# Side-chain changes in a minibinder against a MerR-type HTH protein

Target sequence: MSGAAEVVGWTIEEAAALLDPPMTAEEIRALVLVFALHPTGHRRGGRGRPAPTYDQAELLRAHAAAVTIRAGHPLVPAPRIDPIS

Starting binder sequence: DNALLKALRLLLALIRIYLYLKKNGFPVADEKVEREFDKLLKEIEELAKENREFYEELKELVEKMRKASRSKDYDKAFEYYNKIMELIEKFEAQ

The target was an HTH MerR-type domain-containing protein from Acrocarpospora pleiomorpha, and the binder was a 94-residue helical miniprotein. All structures and outcomes here were predicted computationally, and none was checked by experiment.

The site centered on a target helix running through E26, E27, R29, A30, L31, L33, V34 and F35. Beside it lay helical I69 and R70, followed by a loop containing H73, L75 and V76. Binder helix 1 lay across this surface through L10, A13, L14, R16, I17, Y20 and L21. The binder's next loop and helix 2 met target L33 and V34.

## Helix 1 and the charges around the site

R16E, in binder helix 1, strengthened the modelled interaction. The arginine had rested against target I69, whereas the glutamate formed a salt bridge with target R70. Placing an opposite charge beside R70 probably outweighed the loss of a hydrogen bond from binder Y20 to the backbone of target H73. This mutant became the best design so far.

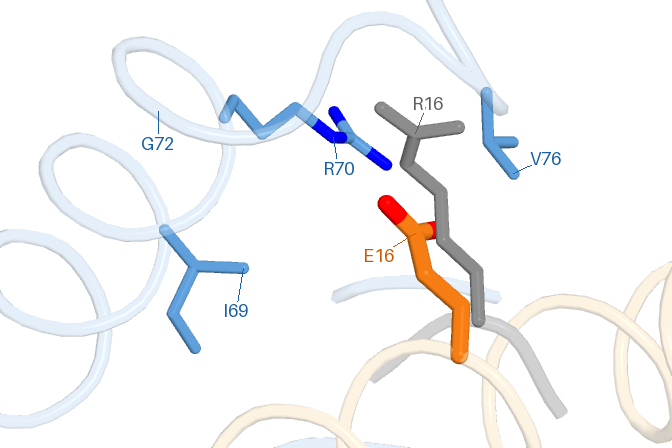
R16E near target I69, R70, G72 and V76, with the old side chain in gray, the new one in orange and target residues in blue. The close-ups each come from a single predicted structure, whose polar contacts are dashed; the discussion ignores those that don't recur across predictions.

With Y18L+E36Y+N82D, the modelled interaction became far weaker, and the mutant was dropped. Binder Y18 had grazed target V34, E36 in helix 2 had lain against target L33, and N82 in helix 4 had no lasting contact. The mutant could not be placed on the target with confidence, so its contacts offered no explanation.

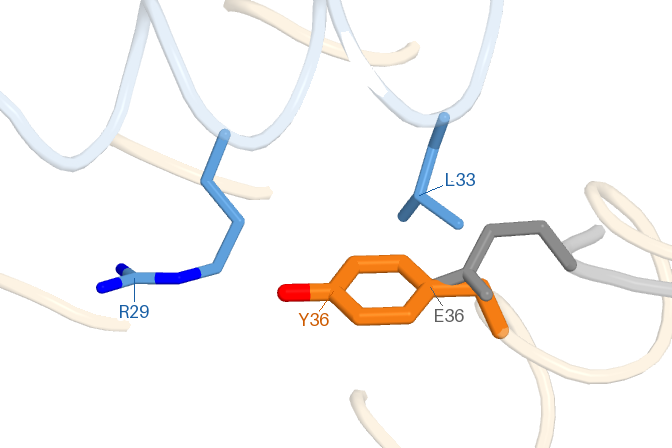
E36Y beside target R29 and L33.

L10P+L14M+E36Q also greatly weakened the modelled interaction and was discarded. Binder L10 had contacted target R29, L14 had covered target A30 and L33, and E36 had met target L33. Again no reliable binding arrangement emerged. Proline lacks the backbone NH needed for helical hydrogen bonding and may have distorted helix 1, although it was not tried alone.

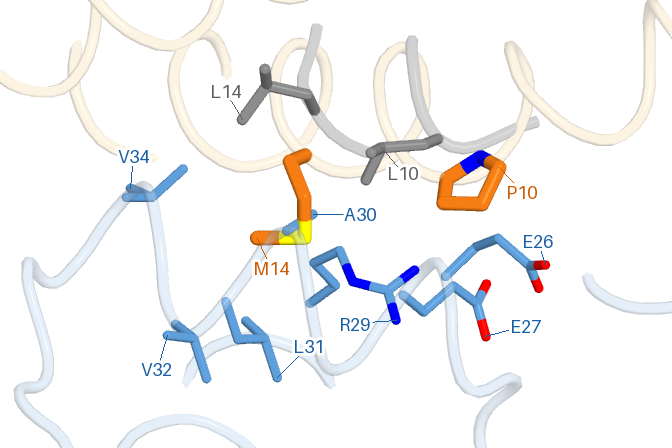
L14M and L10P, laid onto the earlier design's pose, near target E26, E27, R29, A30 and V34.

The modelled interaction was weaker for L10E+E16I+F78L, leaving R16E as the best design so far. Binder E10 formed a salt bridge with target R29 but also came close to the like charge of target E26. I16 gave up the bridge to target R70 and found no stable replacement, while position 78 in helix 4 stayed out of steady contact. The repulsion and the lost bridge may have outweighed the new pairing and some added packing elsewhere.

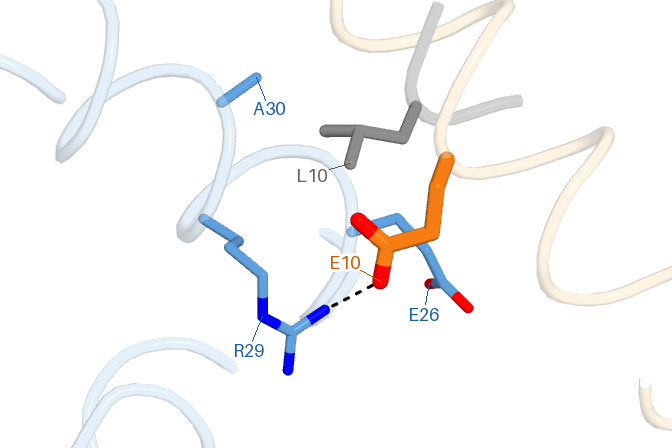
L10E among target E26, R29 and A30.

## Helix 4 and the ends of the helix 1 face

I88V left the modelled interaction essentially unchanged and was not kept. Neither side chain at this helix 4 position held a contact with the target, so removing a methyl group presumably mattered little.

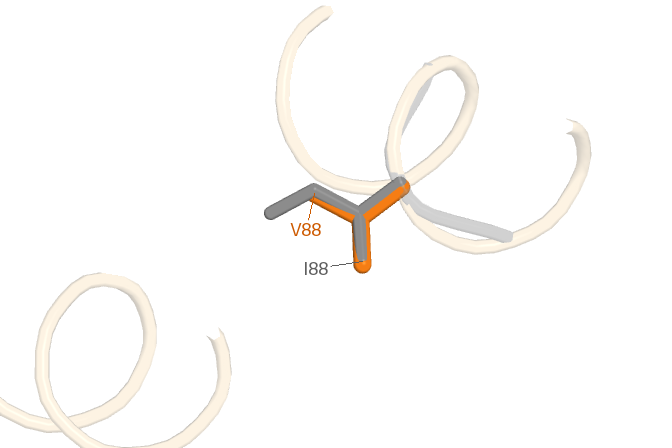
I88V, with the old binder laid onto the new pose and no target residue close enough to draw.

L10F+V28T+M85R+K90E produced a stronger modelled interaction and became the best design so far. Binder F10 retained the leucine's contact with target R29 and extended to A30, while T28 in the loop met target V34 as the valine had. Positions 85 and 90 in helix 4 made no steady contact before or after. Elsewhere, binder I17, F26 and K32 gained packing against target A30, F35 and L33, respectively. The broad aromatic ring plausibly covered the target helix better, but no change was isolated.

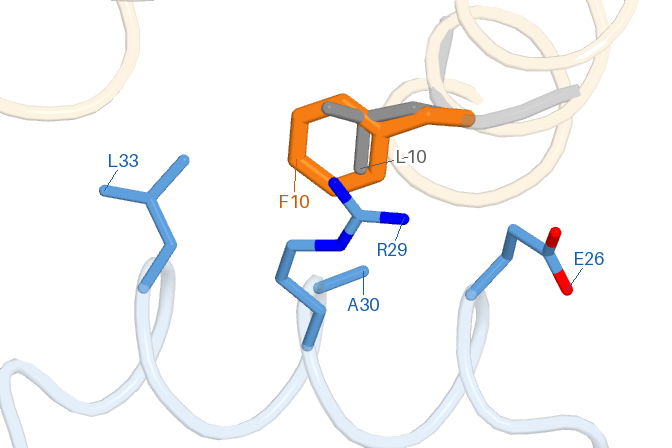
L10F near target E26, R29, A30 and L33, with the old binder laid onto the new pose.

A much stronger modelled interaction followed D1S+L19V+Y20L, which was carried forward as the best design so far. Binder positions 1 and 19 had no persistent contact in either form. Y20 had packed against target I69, and L20 reached both I69 and H73. Binder F10 also gained target E26, while I17 lost target A30. A compact, nonpolar leucine may fit beside I69 and H73 better than tyrosine, though the effect belonged to the combination.

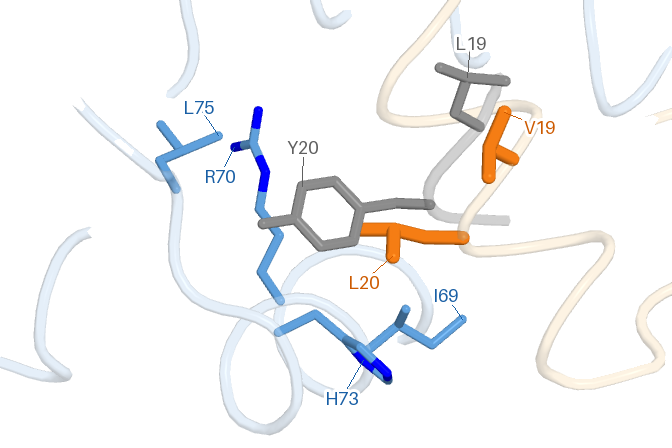
Y20L and L19V near target I69, R70, H73 and L75.

## The hydrophobic patch around target F35 and I69

F26L, in the binder loop after helix 1, made no appreciable difference to the modelled interaction and was not adopted. The phenylalanine had touched target F35, A65 and I69, and the leucine retained only I69. The ring's longer reach was apparently dispensable.

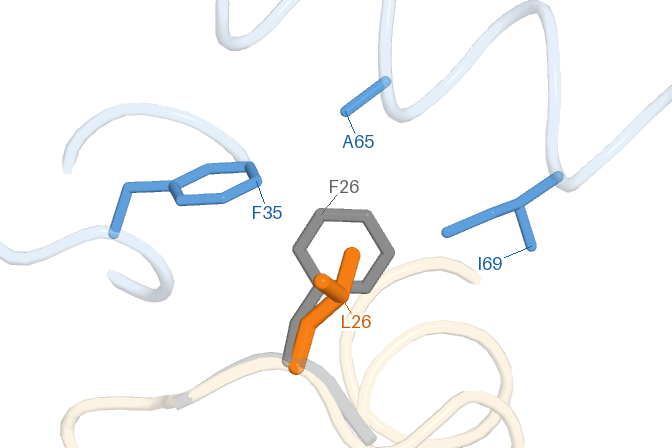
F26L beside target F35, A65 and I69.

The modelled interaction also held level with L21A, which was set aside. Binder L21, late in helix 1, had packed against target V34, F35 and I69. Alanine kept only F35, and binder V33 lost touch with target L33. The contacts did not explain why so much lost packing was tolerated.

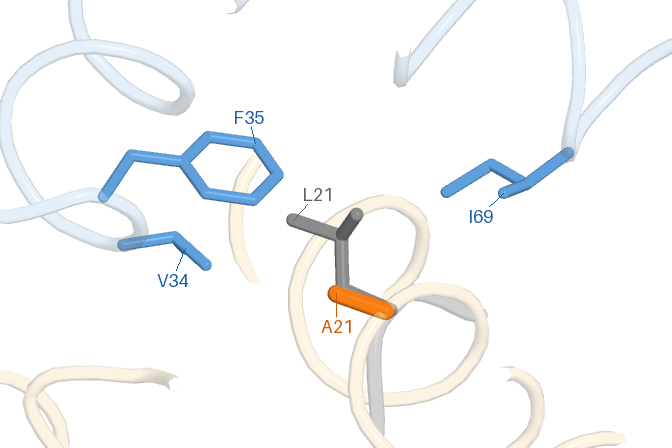
L21A facing target V34, F35 and I69.

## The binder face opposite target E26, E27 and R70

K6S+E16R+I17T+A29R weakened the modelled interaction sharply and was rejected. Binder E16 had paired with target R70 despite lying near target E27. R16 instead packed against R70 and L75, bringing like charges together. Binder I17 had met target E27 and L31, whereas T17 set a polar group among nonpolar target A30, L31 and V34. Binder R29 touched target A36 but lost the backbone hydrogen bond that A29 had made with target V34. Position 6 only brushed target E26 in either form. The charge reversal, the polar group and the lost bond could each have contributed.

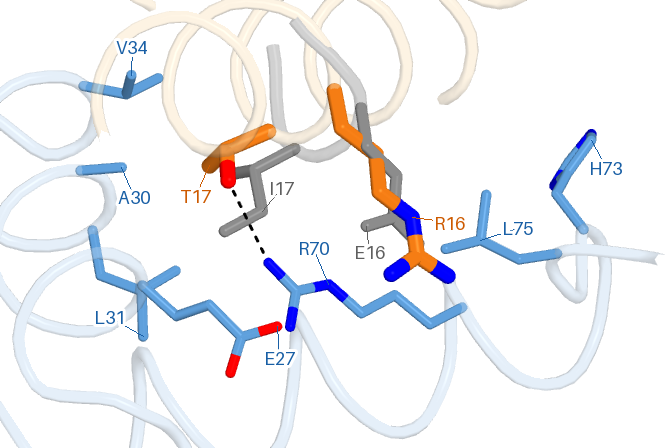
I17T and E16R near target E27, A30, L31, V34, R70 and L75.

For F10L+E16A+L20Y+R85M, the modelled interaction was far weaker, with no dependable placement on the target, and the changes were not retained. In the best design so far, binder F10 covered target E26, R29 and A30, E16 paired with target R70, and L20 met target I69 and H73. Binder R85 had by then acquired a hydrogen bond to the backbone of target V76. Replacing these side chains together probably removed too much support, but their separate shares were unknown.

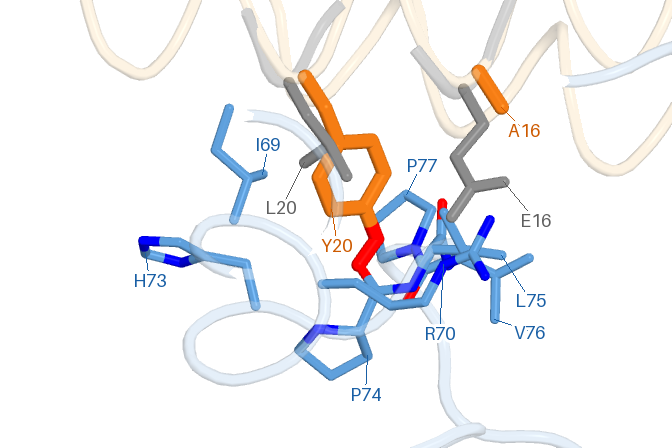
L20Y and E16A near target I69, R70, H73, L75 and V76.

R9K+F10M+E16K+E36D gave a weaker modelled interaction and was not kept. Binder K9 still met target E26, and M10 touched the same residues as the phenylalanine. K16 formed a salt bridge with target E27 in place of the one with R70, and the binder shifted on the target. The shorter D36 stayed against target L33 but lacked the bridge that E36 had by then formed with target R29. Pairing with E27 apparently did not make up for the losses.

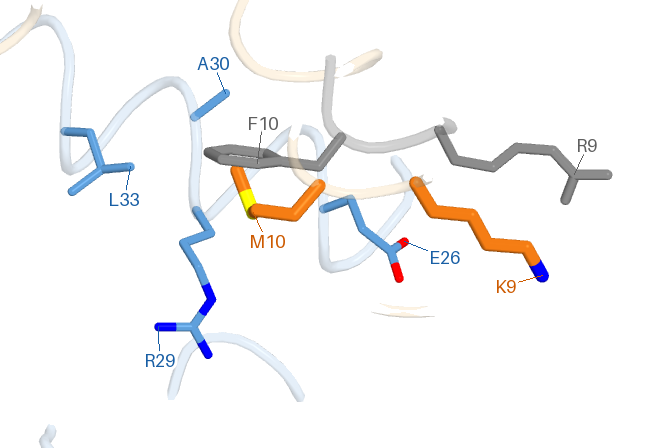
F10M and R9K near target E26, R29, A30 and L33.

## The rim and middle of the interface

L5R+F26L+N82Q had little effect on the modelled interaction, and the best design so far stood. Binder position 5 remained without steady contact, and L26 again kept only target I69. At position 82, a glancing contact moved from target I81 to L75, which binder F78 now also touched. The result agreed with the tolerance seen for F26L alone.

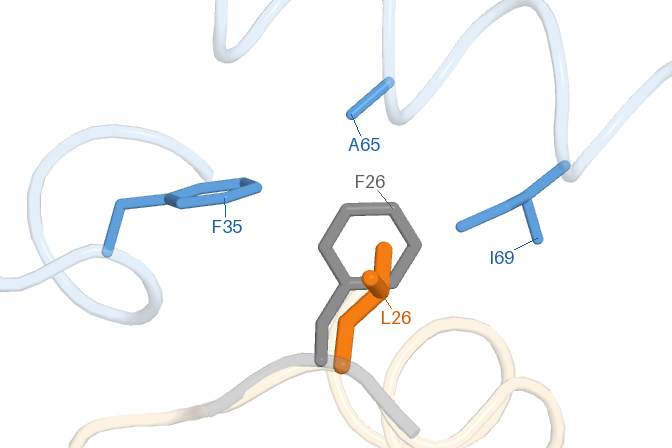
F26L near target F35, A65 and I69.

The modelled interaction weakened with A13F+Y18M+F26M+E36R, so this mutant was dropped. Binder A13 had sat against target E26 and E27, while the bulkier F13 reached target E27, A30, L31 and R70. Binder M18 lost target V34, M26 traded the patch around target F35 for L75, and R36 kept target L33 but lost the bridge to R29. Binder F10 and I17 also let go of target E26 and E27, respectively, although I17 gained target A66 and R70. The large ring may have disturbed how helix 1 sat, and the lost bridge may have added to the cost.

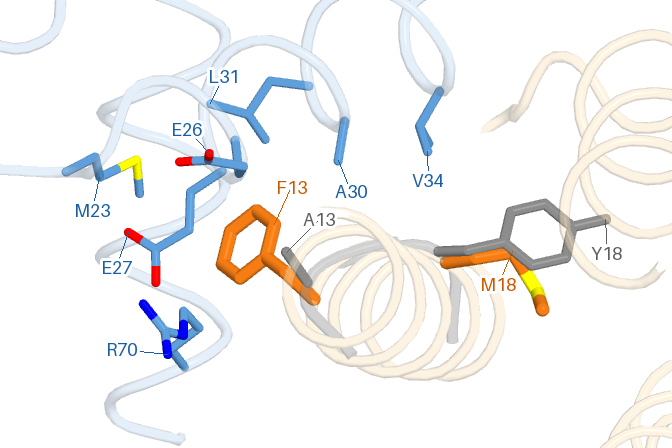
A13F and Y18M near target E26, E27, A30, L31, V34 and R70.

R9H neither strengthened nor weakened the modelled interaction noticeably and was not adopted. Both side chains at this helix 1 position leaned on target E26, suggesting that arginine's positive charge contributed little there.

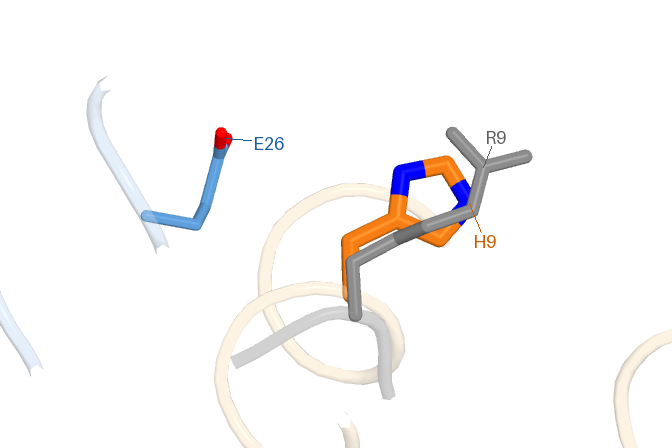
R9H next to target E26.

A13H+E16S+E89Y made the modelled interaction much weaker and was discarded. Binder H13 kept target E26 and E27 and added P79, and Y89 in helix 4 reached target R80 where the glutamate had made no steady contact. However, S16 lost the bridge to target R70, and binder F10 again lost target E26. The missing bridge and the extra bulk at position 13 were both plausible causes.

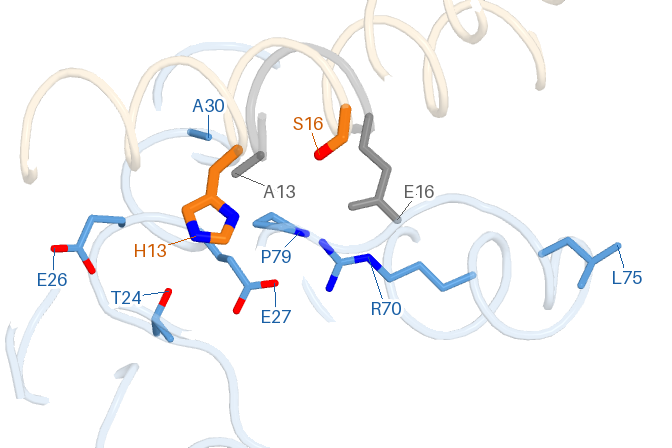
A13H and E16S near target E26, E27, A30, R70 and P79.

## The resulting design and the target's preferences

The best design overall combined R16E, L10F+V28T+M85R+K90E and D1S+L19V+Y20L. Its interface was predicted with confidence, and its modelled interaction was far stronger than that of the starting binder.

Final binder sequence: SNALLKALRFLLALIEIYVLLKKNGFPTADEKVEREFDKLLKEIEELAKENREFYEELKELVEKMRKASRSKDYDKAFEYYNKIRELIEEFEAQ

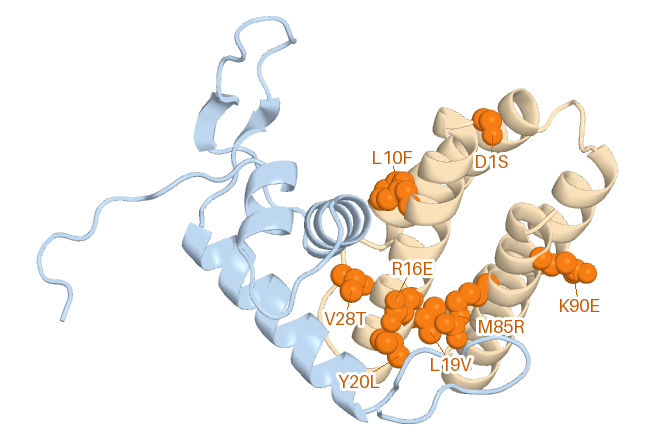
The whole final complex, with the target in pale blue, the binder in pale orange and side chains that differ from the start as orange spheres.

The predictions favored an intact helix 1 with a largely nonpolar face and a glutamate at binder position 16 to pair with target R70. This was the only gain traced to a single change, and every mutant that replaced that glutamate had a weaker modelled interaction, though always alongside other changes.

On evidence from combined changes, they also favored phenylalanine at binder position 10 over target E26, R29 and A30, and leucine at 20 against target I69 and H73. Between these, the favored design kept a small residue at 13 and aliphatic side chains at 14 and 17. Further support came from binder A29's backbone bond to target V34, E36's bridge to target R29 and R85's bond to the backbone of target V76. Binder positions 9, 21, 26 and 88 each tolerated the single change tried.

The predictions argued against a positive charge at binder position 16. Less certainly, they disfavored proline or an acid at 10, bulk at 13, a polar side chain at 17 and loss of the glutamate at 36.